A surface that is mostly greasy, with a few polar and charged groups scattered through it, asks two things of a binder at once: nonpolar side chains that settle against the oily parts, and well-matched partners for the rest. The surface here belonged to a response regulator from a Chloroflexota bacterium, possibly one domain of it. Proteins of this family typically pass on a signal when one of their aspartates is phosphorylated. The binder was a nanobody, which holds its target mainly through three variable loops, CDR1 to CDR3. Mutations were made on the best design so far, called the baseline, and each mutant was compared with it. The structures and the verdicts on binding all came from computer prediction; nothing was measured. Residues are counted straight along each chain, not by an antibody numbering scheme.

Target: MPTKKAFVVDDNRNSAEVLSKMLMMLDIEPLICLGPREAIQRLSGDLPDVILLDVNMPGISGLEVVRYIRRDPRIANLPVIIVSSDAQTIEVANAISAGANVFLPKPVNFENLELALKDALAP
Starting nanobody: QVQLQESGGGLVMTGGSLRLSCAVSGRTSSIYTMAWFRQAPGKEREFVSGMNLRLGLTYSADSVKDRFTISRDKTKNTVYLQMNSLKPEDTAVYYCAAGKRFTVIAGLREEYYDYWGQGTQVTVSS

Here is the predicted structure of the unmutated complex.
Amino acid sequence: MPTKKAFVVDDNRNSAEVLSKMLMMLDIEPLICLGPREAIQRLSGDLPDVILLDVNMPGISGLEVVRYIRRDPRIANLPVIIVSSDAQTIEVANAISAGANVFLPKPVNFENLELALKDALAP
Amino acid sequence: QVQLQESGGGLVMTGGSLRLSCAVSGRTSSIYTMAWFRQAPGKEREFVSGMNLRLGLTYSADSVKDRFTISRDKTKNTVYLQMNSLKPEDTAVYYCAAGKRFTVIAGLREEYYDYWGQGTQVTVSS
């Protein structure tokens, strides 16, 4: 079985590395993108099976990256998990409206990550 | 294997309040999401408010977000919709729905809900 791959998009390297270690425990190969521009650039190449996006990044927010993905027919169906330290009702609604598949509040719990991936990767 | 029963509907004057209840029974351990939908006469059924039970996250349609609140009583296996500042356009049959999907996106799309109640009528008069 080919290994599933994930982009982990977060401007904070330590946060991205913690999440990446959890993904590796789930047999998912992570690729860290330290900002939204690097993520967008890599989306022009080989695609992951799922992308995990931090919302609060300088410049371009994670929600704008979601909108970019959903507007491009080549990648429009890519599963997106939003990760955010702000889990207020309006932030969850904004993520859904932008087209995210799953919303996970920080700090990310391993069991919740596993559930989110199972759902995002389901046919 | 999961059954949902709504209650609390009725007739109320504009500006009034109602609290809808949804009693959940059966094999509830597989349920990750709960939501309220509504259908007005001559319109398609639309999302009102929803909740991811494991994450404790709630979300509501823009038209009701300042007036309606979804909540849960774990000890009674009951989900509520508190409806305040009711308007005539809130008149509809309100449905409780439950889903096995963990995803937040399921909260807006009725195709992701596996179990549905029979509905309770809410009528808001002028």

The target offered one helical stretch with Thr89, Val92, Ala93 and Ile96, and another with Glu111, Asn112, Leu115, Ala116 and Asp119. Between them came the strand from Val102 to Pro105, with Ala87, Ala100 and Asn101 in loops.

If the nanobody was given p.Arg101Asn and p.Val104Tyr, it was predicted to bind the target much worse, so the baseline stayed as it was. Both residues sat in CDR3, where Arg101 had made a salt bridge with the target's Asp119 and Val104 had touched its Phe103. The mutant's pose was too uncertain to show what replaced those contacts. Asparagine carries no charge, so losing the salt bridge may have contributed.

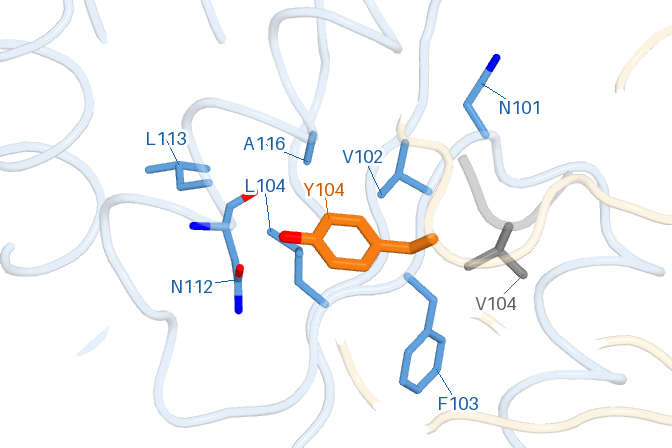
Close-up of p.Val104Tyr laid onto the earlier pose, with the old side chain gray, the new one orange, and the target's Asn101, Val102, Phe103, Leu104, Asn112, Leu113 and Ala116 blue. Throughout, dashed lines are the polar contacts of just the one model drawn; the discussion ignores those that don't recur across predictions.

I'd have called p.Leu57Lys with p.Thr58Ile a clear loser for binding the target, on the prediction, and the baseline was kept. In CDR2, Leu57 had rested against the target's Phe103, while the backbone of Thr58 had hydrogen-bonded to Thr89. No trustworthy pose emerged for the mutant. Lysine brought a charge to a greasy contact, which was probably unfavorable.

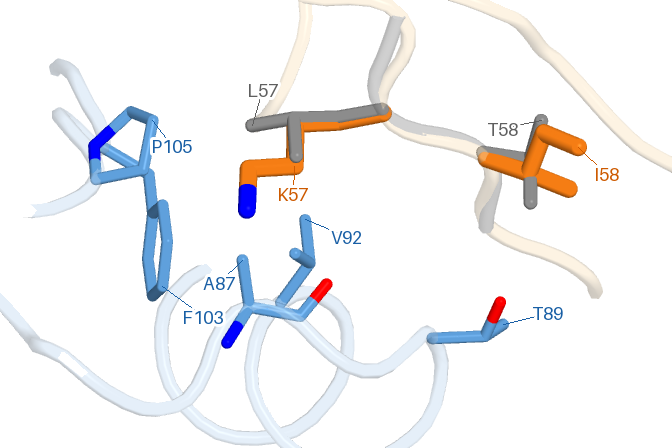
Close-up of p.Leu57Lys and p.Thr58Ile laid onto the earlier pose, with the target's Ala87, Thr89, Val92, Phe103 and Pro105.

For p.Tyr32Ile and p.Phe102Trp, the predicted binding outlook was strongly negative, and the baseline did not change. Tyr32, in CDR1, had leaned on the target's Leu115. Phe102, in CDR3, had touched Val102, Leu104, Asn112, Leu115, Ala116 and Asp119, the widest set of contacts of any binder residue. The new arrangement could not be modelled with confidence. Tryptophan is larger than phenylalanine and may not have fitted among so many neighbors.

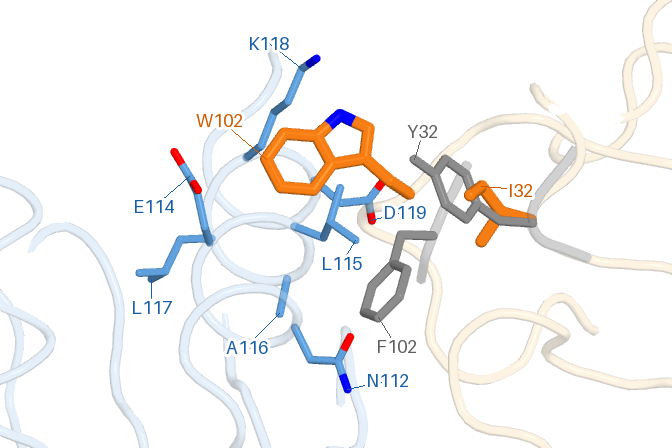
Close-up of p.Phe102Trp and p.Tyr32Ile laid onto the earlier pose, with the target's Asn112, Glu114, Leu115, Ala116, Leu117, Lys118 and Asp119.

Predicted engagement of the target by the p.Tyr59Arg and p.Val104Ile mutant waned sharply, leaving the baseline in place. Tyr59, in CDR2, had lain against the target's Ile96, and Val104 against Phe103. The mutant's own contacts could not be read reliably. Arginine put a full charge beside a nonpolar side chain, a plausible cost; isoleucine was a much milder change.

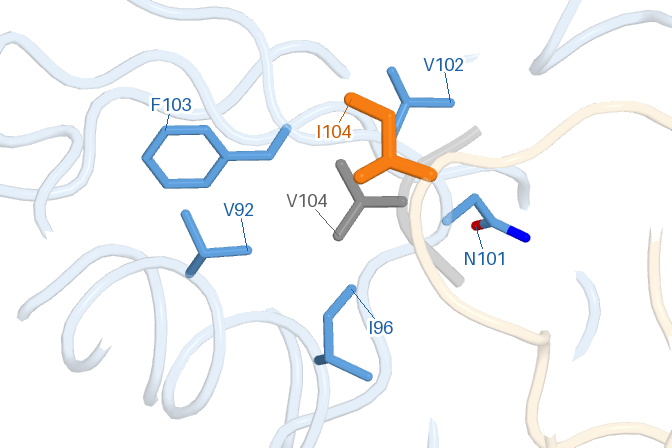
Close-up of p.Val104Ile, with the target's Val92, Ile96, Asn101, Val102 and Phe103.

With p.Arg101Tyr and p.Phe102Gln in place, the baseline was predicted to be much the better binder of the target, and it was retained. These CDR3 neighbors had supplied the salt bridge to the target's Asp119 and the broad nonpolar contact around Leu115 and Ala116. The model gave no dependable view of the replacements. The pair removed both a positive charge and a greasy ring, and either loss could have hurt.

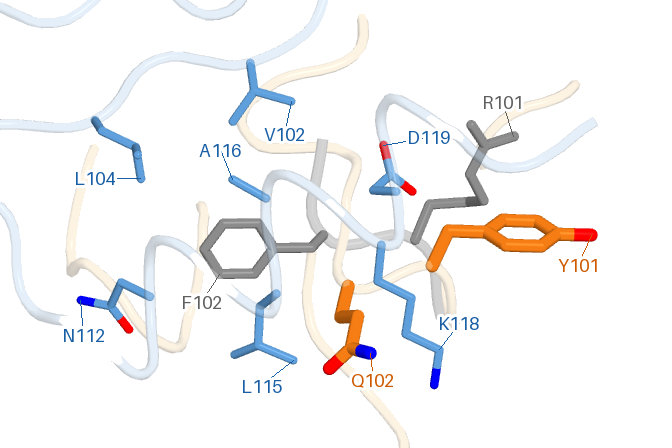
Close-up of p.Phe102Gln and p.Arg101Tyr laid onto the earlier pose, with the target's Val102, Leu104, Asn112, Leu115, Ala116, Lys118 and Asp119.

If the nanobody was given p.Asn52Gln and p.Thr103Ser, it was predicted to bind the target better, and this mutant became the new baseline. Residue 52, in CDR2, had no lasting contact with the target before or after. In CDR3, Ser103 kept both of threonine's hydrogen bonds, one from its side chain to the backbone of the target's Asn101 and one from its own backbone to Asp119. Thr103 and Arg101 had also pressed against Asp119, and those contacts went. Serine retains the hydroxyl, which fits the surviving side-chain bond, but the contacts do not explain the gain.

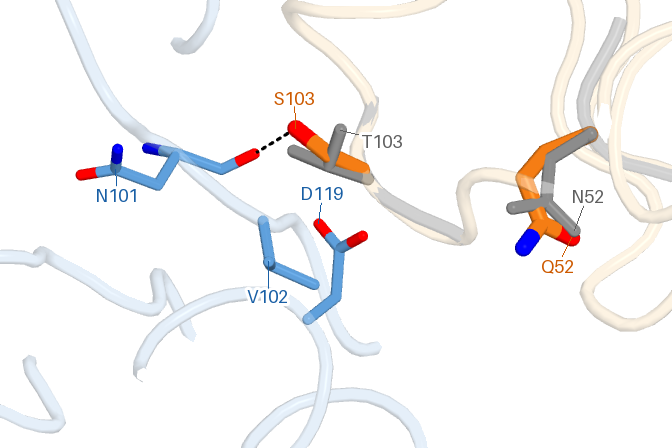
Close-up of p.Thr103Ser and p.Asn52Gln, with the target's Asn101, Val102 and Asp119.

I'd have called p.Tyr32Lys with p.Thr58Val a loser for binding the target, by a wide predicted margin, and the baseline carried on. Tyr32 had been in contact with the target's Leu115, and Thr58 had been hydrogen-bonded to Thr89. The mutant's pose could not be trusted. Valine has no hydroxyl, so it could not have kept a side-chain hydrogen bond, which may have counted against it.

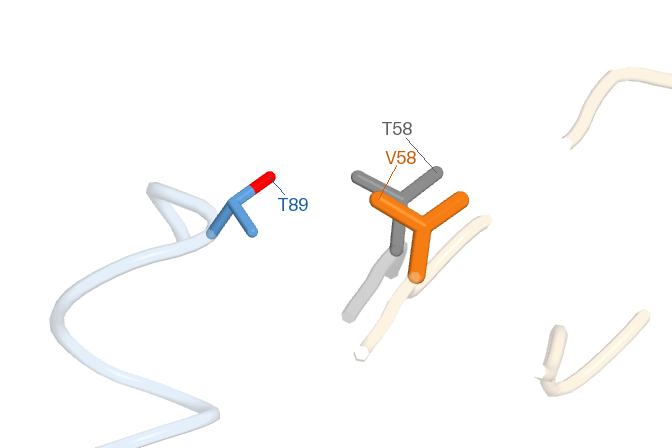
Close-up of p.Thr58Val, with the target's Thr89.

For p.Arg54Lys and p.Leu108Asp, the predicted binding outlook was strongly negative, so the baseline stood. Arg54, in CDR2, had made a salt bridge with the target's Glu111, hydrogen-bonded to Asn112 and touched Leu115. Leu108, in CDR3, had sat against Ile96. What the new side chains did remained unclear. Lysine kept the positive charge, but aspartate set a negative one against a greasy isoleucine, a likely penalty.

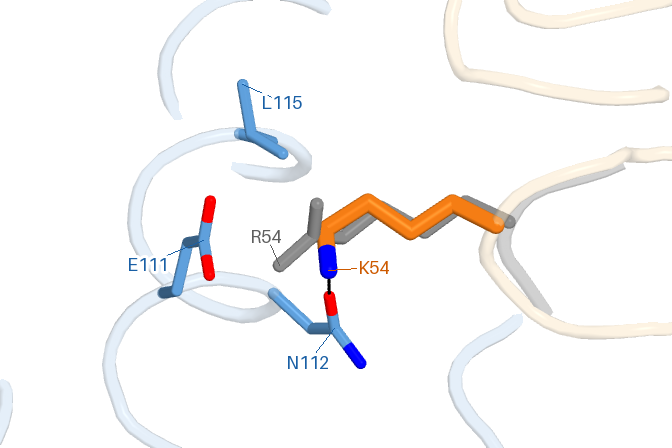
Close-up of p.Arg54Lys, with the target's Glu111, Asn112 and Leu115.

Predicted engagement of the target by the p.Ser103Leu and p.Val104Thr mutant waned sharply, and the baseline was unchanged. Ser103 had been holding the target's Asn101 and Asp119 through hydrogen bonds. Val104 had touched Ile96, Val102 and Phe103 and shared a backbone-to-backbone hydrogen bond with Asn101. No firm picture of the mutant's interface was available. Leucine lacks serine's hydroxyl, so the side-chain bond to Asn101 could not survive, perhaps part of the cost.

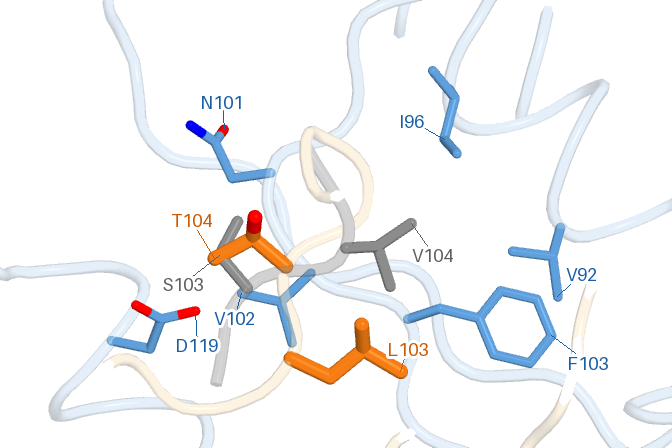
Close-up of p.Val104Thr and p.Ser103Leu, with the target's Val92, Ile96, Asn101, Val102, Phe103 and Asp119.

With p.Arg54His and p.Leu57Met in place, the baseline was predicted to be much the better binder of the target, and it was kept. Arg54 had paired with the target's Glu111 and Asn112, while Leu57 had nestled against Val92 and Phe103. The mutant's placement was too doubtful to compare. Histidine is mostly uncharged at neutral pH, so a weaker attraction to Glu111 is a reasonable suspicion.

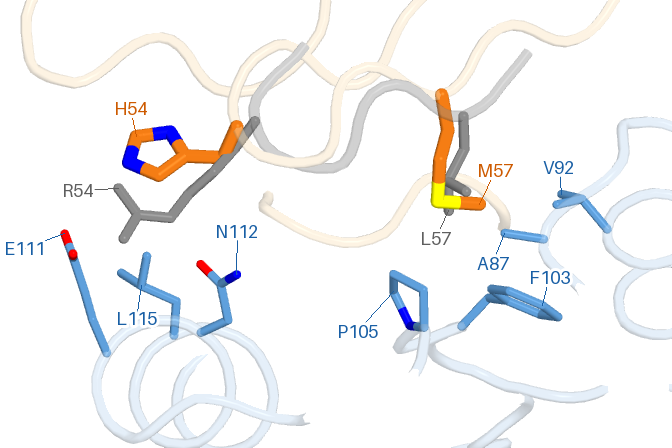
Close-up of p.Leu57Met and p.Arg54His, with the target's Ala87, Val92, Phe103, Pro105, Glu111, Asn112 and Leu115.

If the nanobody was given p.Tyr32Arg and p.Ser103Leu, it was predicted to bind the target worse, plainly but not drastically, and the baseline remained. Here the new contacts could be seen. Arg32 only grazed the target's Leu115, and Leu103 had lost both hydrogen bonds, making slight contact with Asn101 and Asp119. Arg101 gained a hydrogen bond to the backbone of Asp119, but Leu55 in CDR2 let go of Leu104 and Asn112. Swapping a hydroxyl for a purely greasy side chain probably accounted for the lost side-chain bond.

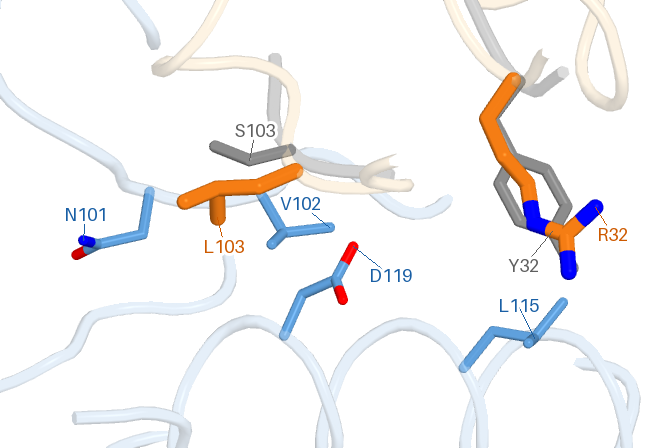
Close-up of p.Ser103Leu and p.Tyr32Arg, with the target's Asn101, Val102, Leu115 and Asp119.

I'd have called p.Tyr32Lys with p.Ser103Pro a heavy loser for binding the target, as predicted, and the baseline was not replaced. The contacts at stake were Tyr32 against the target's Leu115 and the hydrogen bonds of Ser103 to Asn101 and Asp119. Their fate could not be judged from so uncertain a pose. Proline, like leucine, has no hydroxyl to offer Asn101, which may have mattered.

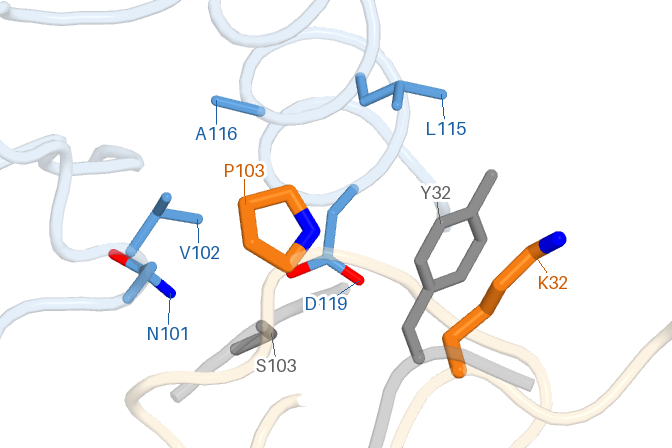
Close-up of p.Ser103Pro and p.Tyr32Lys, with the target's Asn101, Val102, Leu115, Ala116 and Asp119.

For p.Leu57Ile and p.Tyr112Asn, the predicted binding outlook was strongly positive, and the mutant became the new baseline. Ile57 held on to the target's Val92 and Phe103 and added Pro105. The binder's residue 112, in CDR3, had no steady contact either way. Elsewhere, Tyr59 gained Ala93, Phe102 gained Asn112 and Ser103 gained Val102, while Leu55 lost Leu104, Phe102 lost Val102 and Val104 lost Ile96. Isoleucine is as greasy as leucine but shaped differently, and may have suited this patch better. The two mutations were never separated, so the credit stays shared.

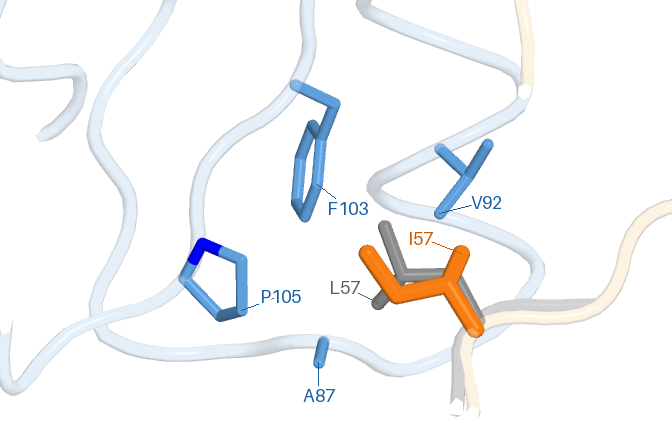
Close-up of p.Leu57Ile, with the target's Ala87, Val92, Phe103 and Pro105.

Predicted engagement of the target by the p.Phe102Tyr and p.Leu108Ala mutant waned sharply, and the baseline held. Phe102 had been touching the target's Asn112, Leu115, Ala116 and Asp119, with a backbone hydrogen bond to Asp119 as well, and Leu108 had covered Ile96. The mutant yielded no reliable contacts. Alanine offers far less greasy surface than leucine, which could explain part of the loss.

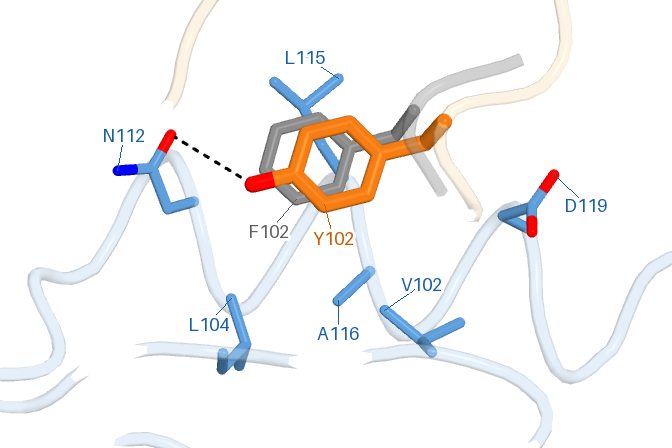
Close-up of p.Phe102Tyr, with the target's Val102, Leu104, Asn112, Leu115, Ala116 and Asp119.

With p.Tyr32Met and p.Leu55Ala in place, the baseline was predicted to be much the better binder of the target, and it went forward. Tyr32 had met the target's Leu115, and Leu55 had met Pro105. Nothing certain could be said of the new contacts. Methionine is greasy but not aromatic, so the missing ring may be what counted at position 32.

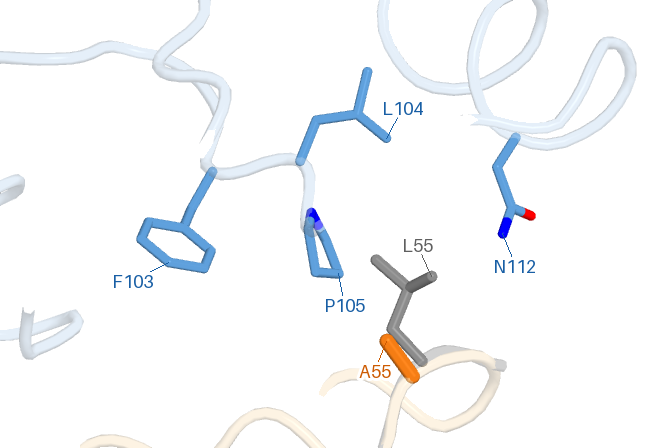
Close-up of p.Leu55Ala, with the target's Phe103, Leu104, Pro105 and Asn112.

If the nanobody was given p.Gln52Asn and p.Tyr59His, it was predicted to bind the target better, and it became the new baseline. Residue 52 again had no steady contact, and asparagine simply restored the starting residue. His59 touched the same target residues as Tyr59 had: Val92, Ala93 and Ile96. Histidine is smaller but still aromatic, which fits the contacts being kept; they do not show where the gain came from.

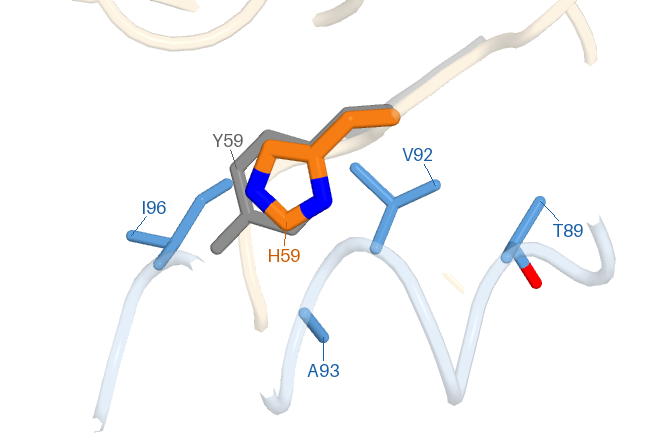
Close-up of p.Tyr59His, with the target's Thr89, Val92, Ala93 and Ile96.

I'd have called p.Tyr32Asp with p.Leu55Trp a loser for binding the target, again by a large predicted margin, and the baseline stayed. Tyr32 had rested on the target's Leu115, and Leu55 on Pro105 and Asn112. The mutant's pose was not dependable. Aspartate placed a negative charge beside a greasy leucine, a probable handicap.

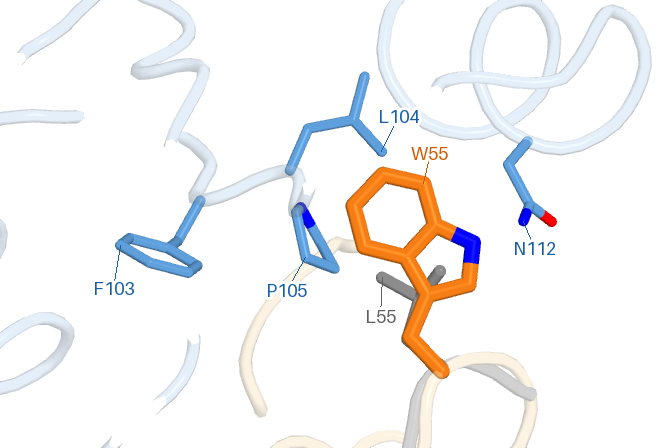
Close-up of p.Leu55Trp laid onto the earlier pose, with the target's Phe103, Leu104, Pro105 and Asn112.

The best design overall was therefore the mutant that had gained p.Tyr59His. Compared with the start, it carried p.Leu57Ile, p.Tyr59His, p.Thr103Ser and p.Tyr112Asn, and it was predicted to bind far better, with a confidently modelled interface.

Best design: QVQLQESGGGLVMTGGSLRLSCAVSGRTSSIYTMAWFRQAPGKEREFVSGMNLRLGITHSADSVKDRFTISRDKTKNTVYLQMNSLKPEDTAVYYCAAGKRFSVIAGLREENYDYWGQGTQVTVSS

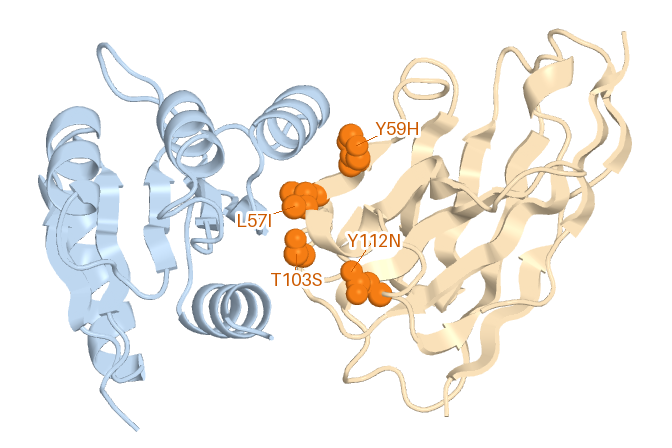
The whole complex, with the target pale blue, the nanobody pale orange, and the side chains that differ from the start shown as orange spheres.

What the predictions favored at this site was a greasy core fastened by a few polar contacts. Phe102 was its center, set against the target's Leu115 and Ala116; mutants with tryptophan, glutamine or tyrosine there all fell back, so phenylalanine looked best left alone. Tyr32 covered Leu115, and none of its nonaromatic replacements did well. Leu55, against Pro105 and Asn112, and Leu108, against Ile96, seemed to call for a medium-sized greasy side chain. Position 57 favored isoleucine over leucine, though that change came with p.Tyr112Asn, and position 59 accepted histidine but not arginine.

The polar contacts called for closer matching. Arg101 faced Asp119 and Arg54 faced Glu111, and every mutant that replaced either arginine was predicted to be much worse. At position 103 a small residue with a hydroxyl served well, serine perhaps better than threonine, while leucine and proline did not. Thr58 and Val104 were also best left unchanged, although the contacts do not fully say why. Position 52 taught little, since opposite changes there each accompanied a gain.

The things to avoid, then, were charges set against the greasy patch, lost hydroxyls at position 103, and changes to the two arginines. Most of these mutations were tested in pairs, so the lesson for any single position remains tentative.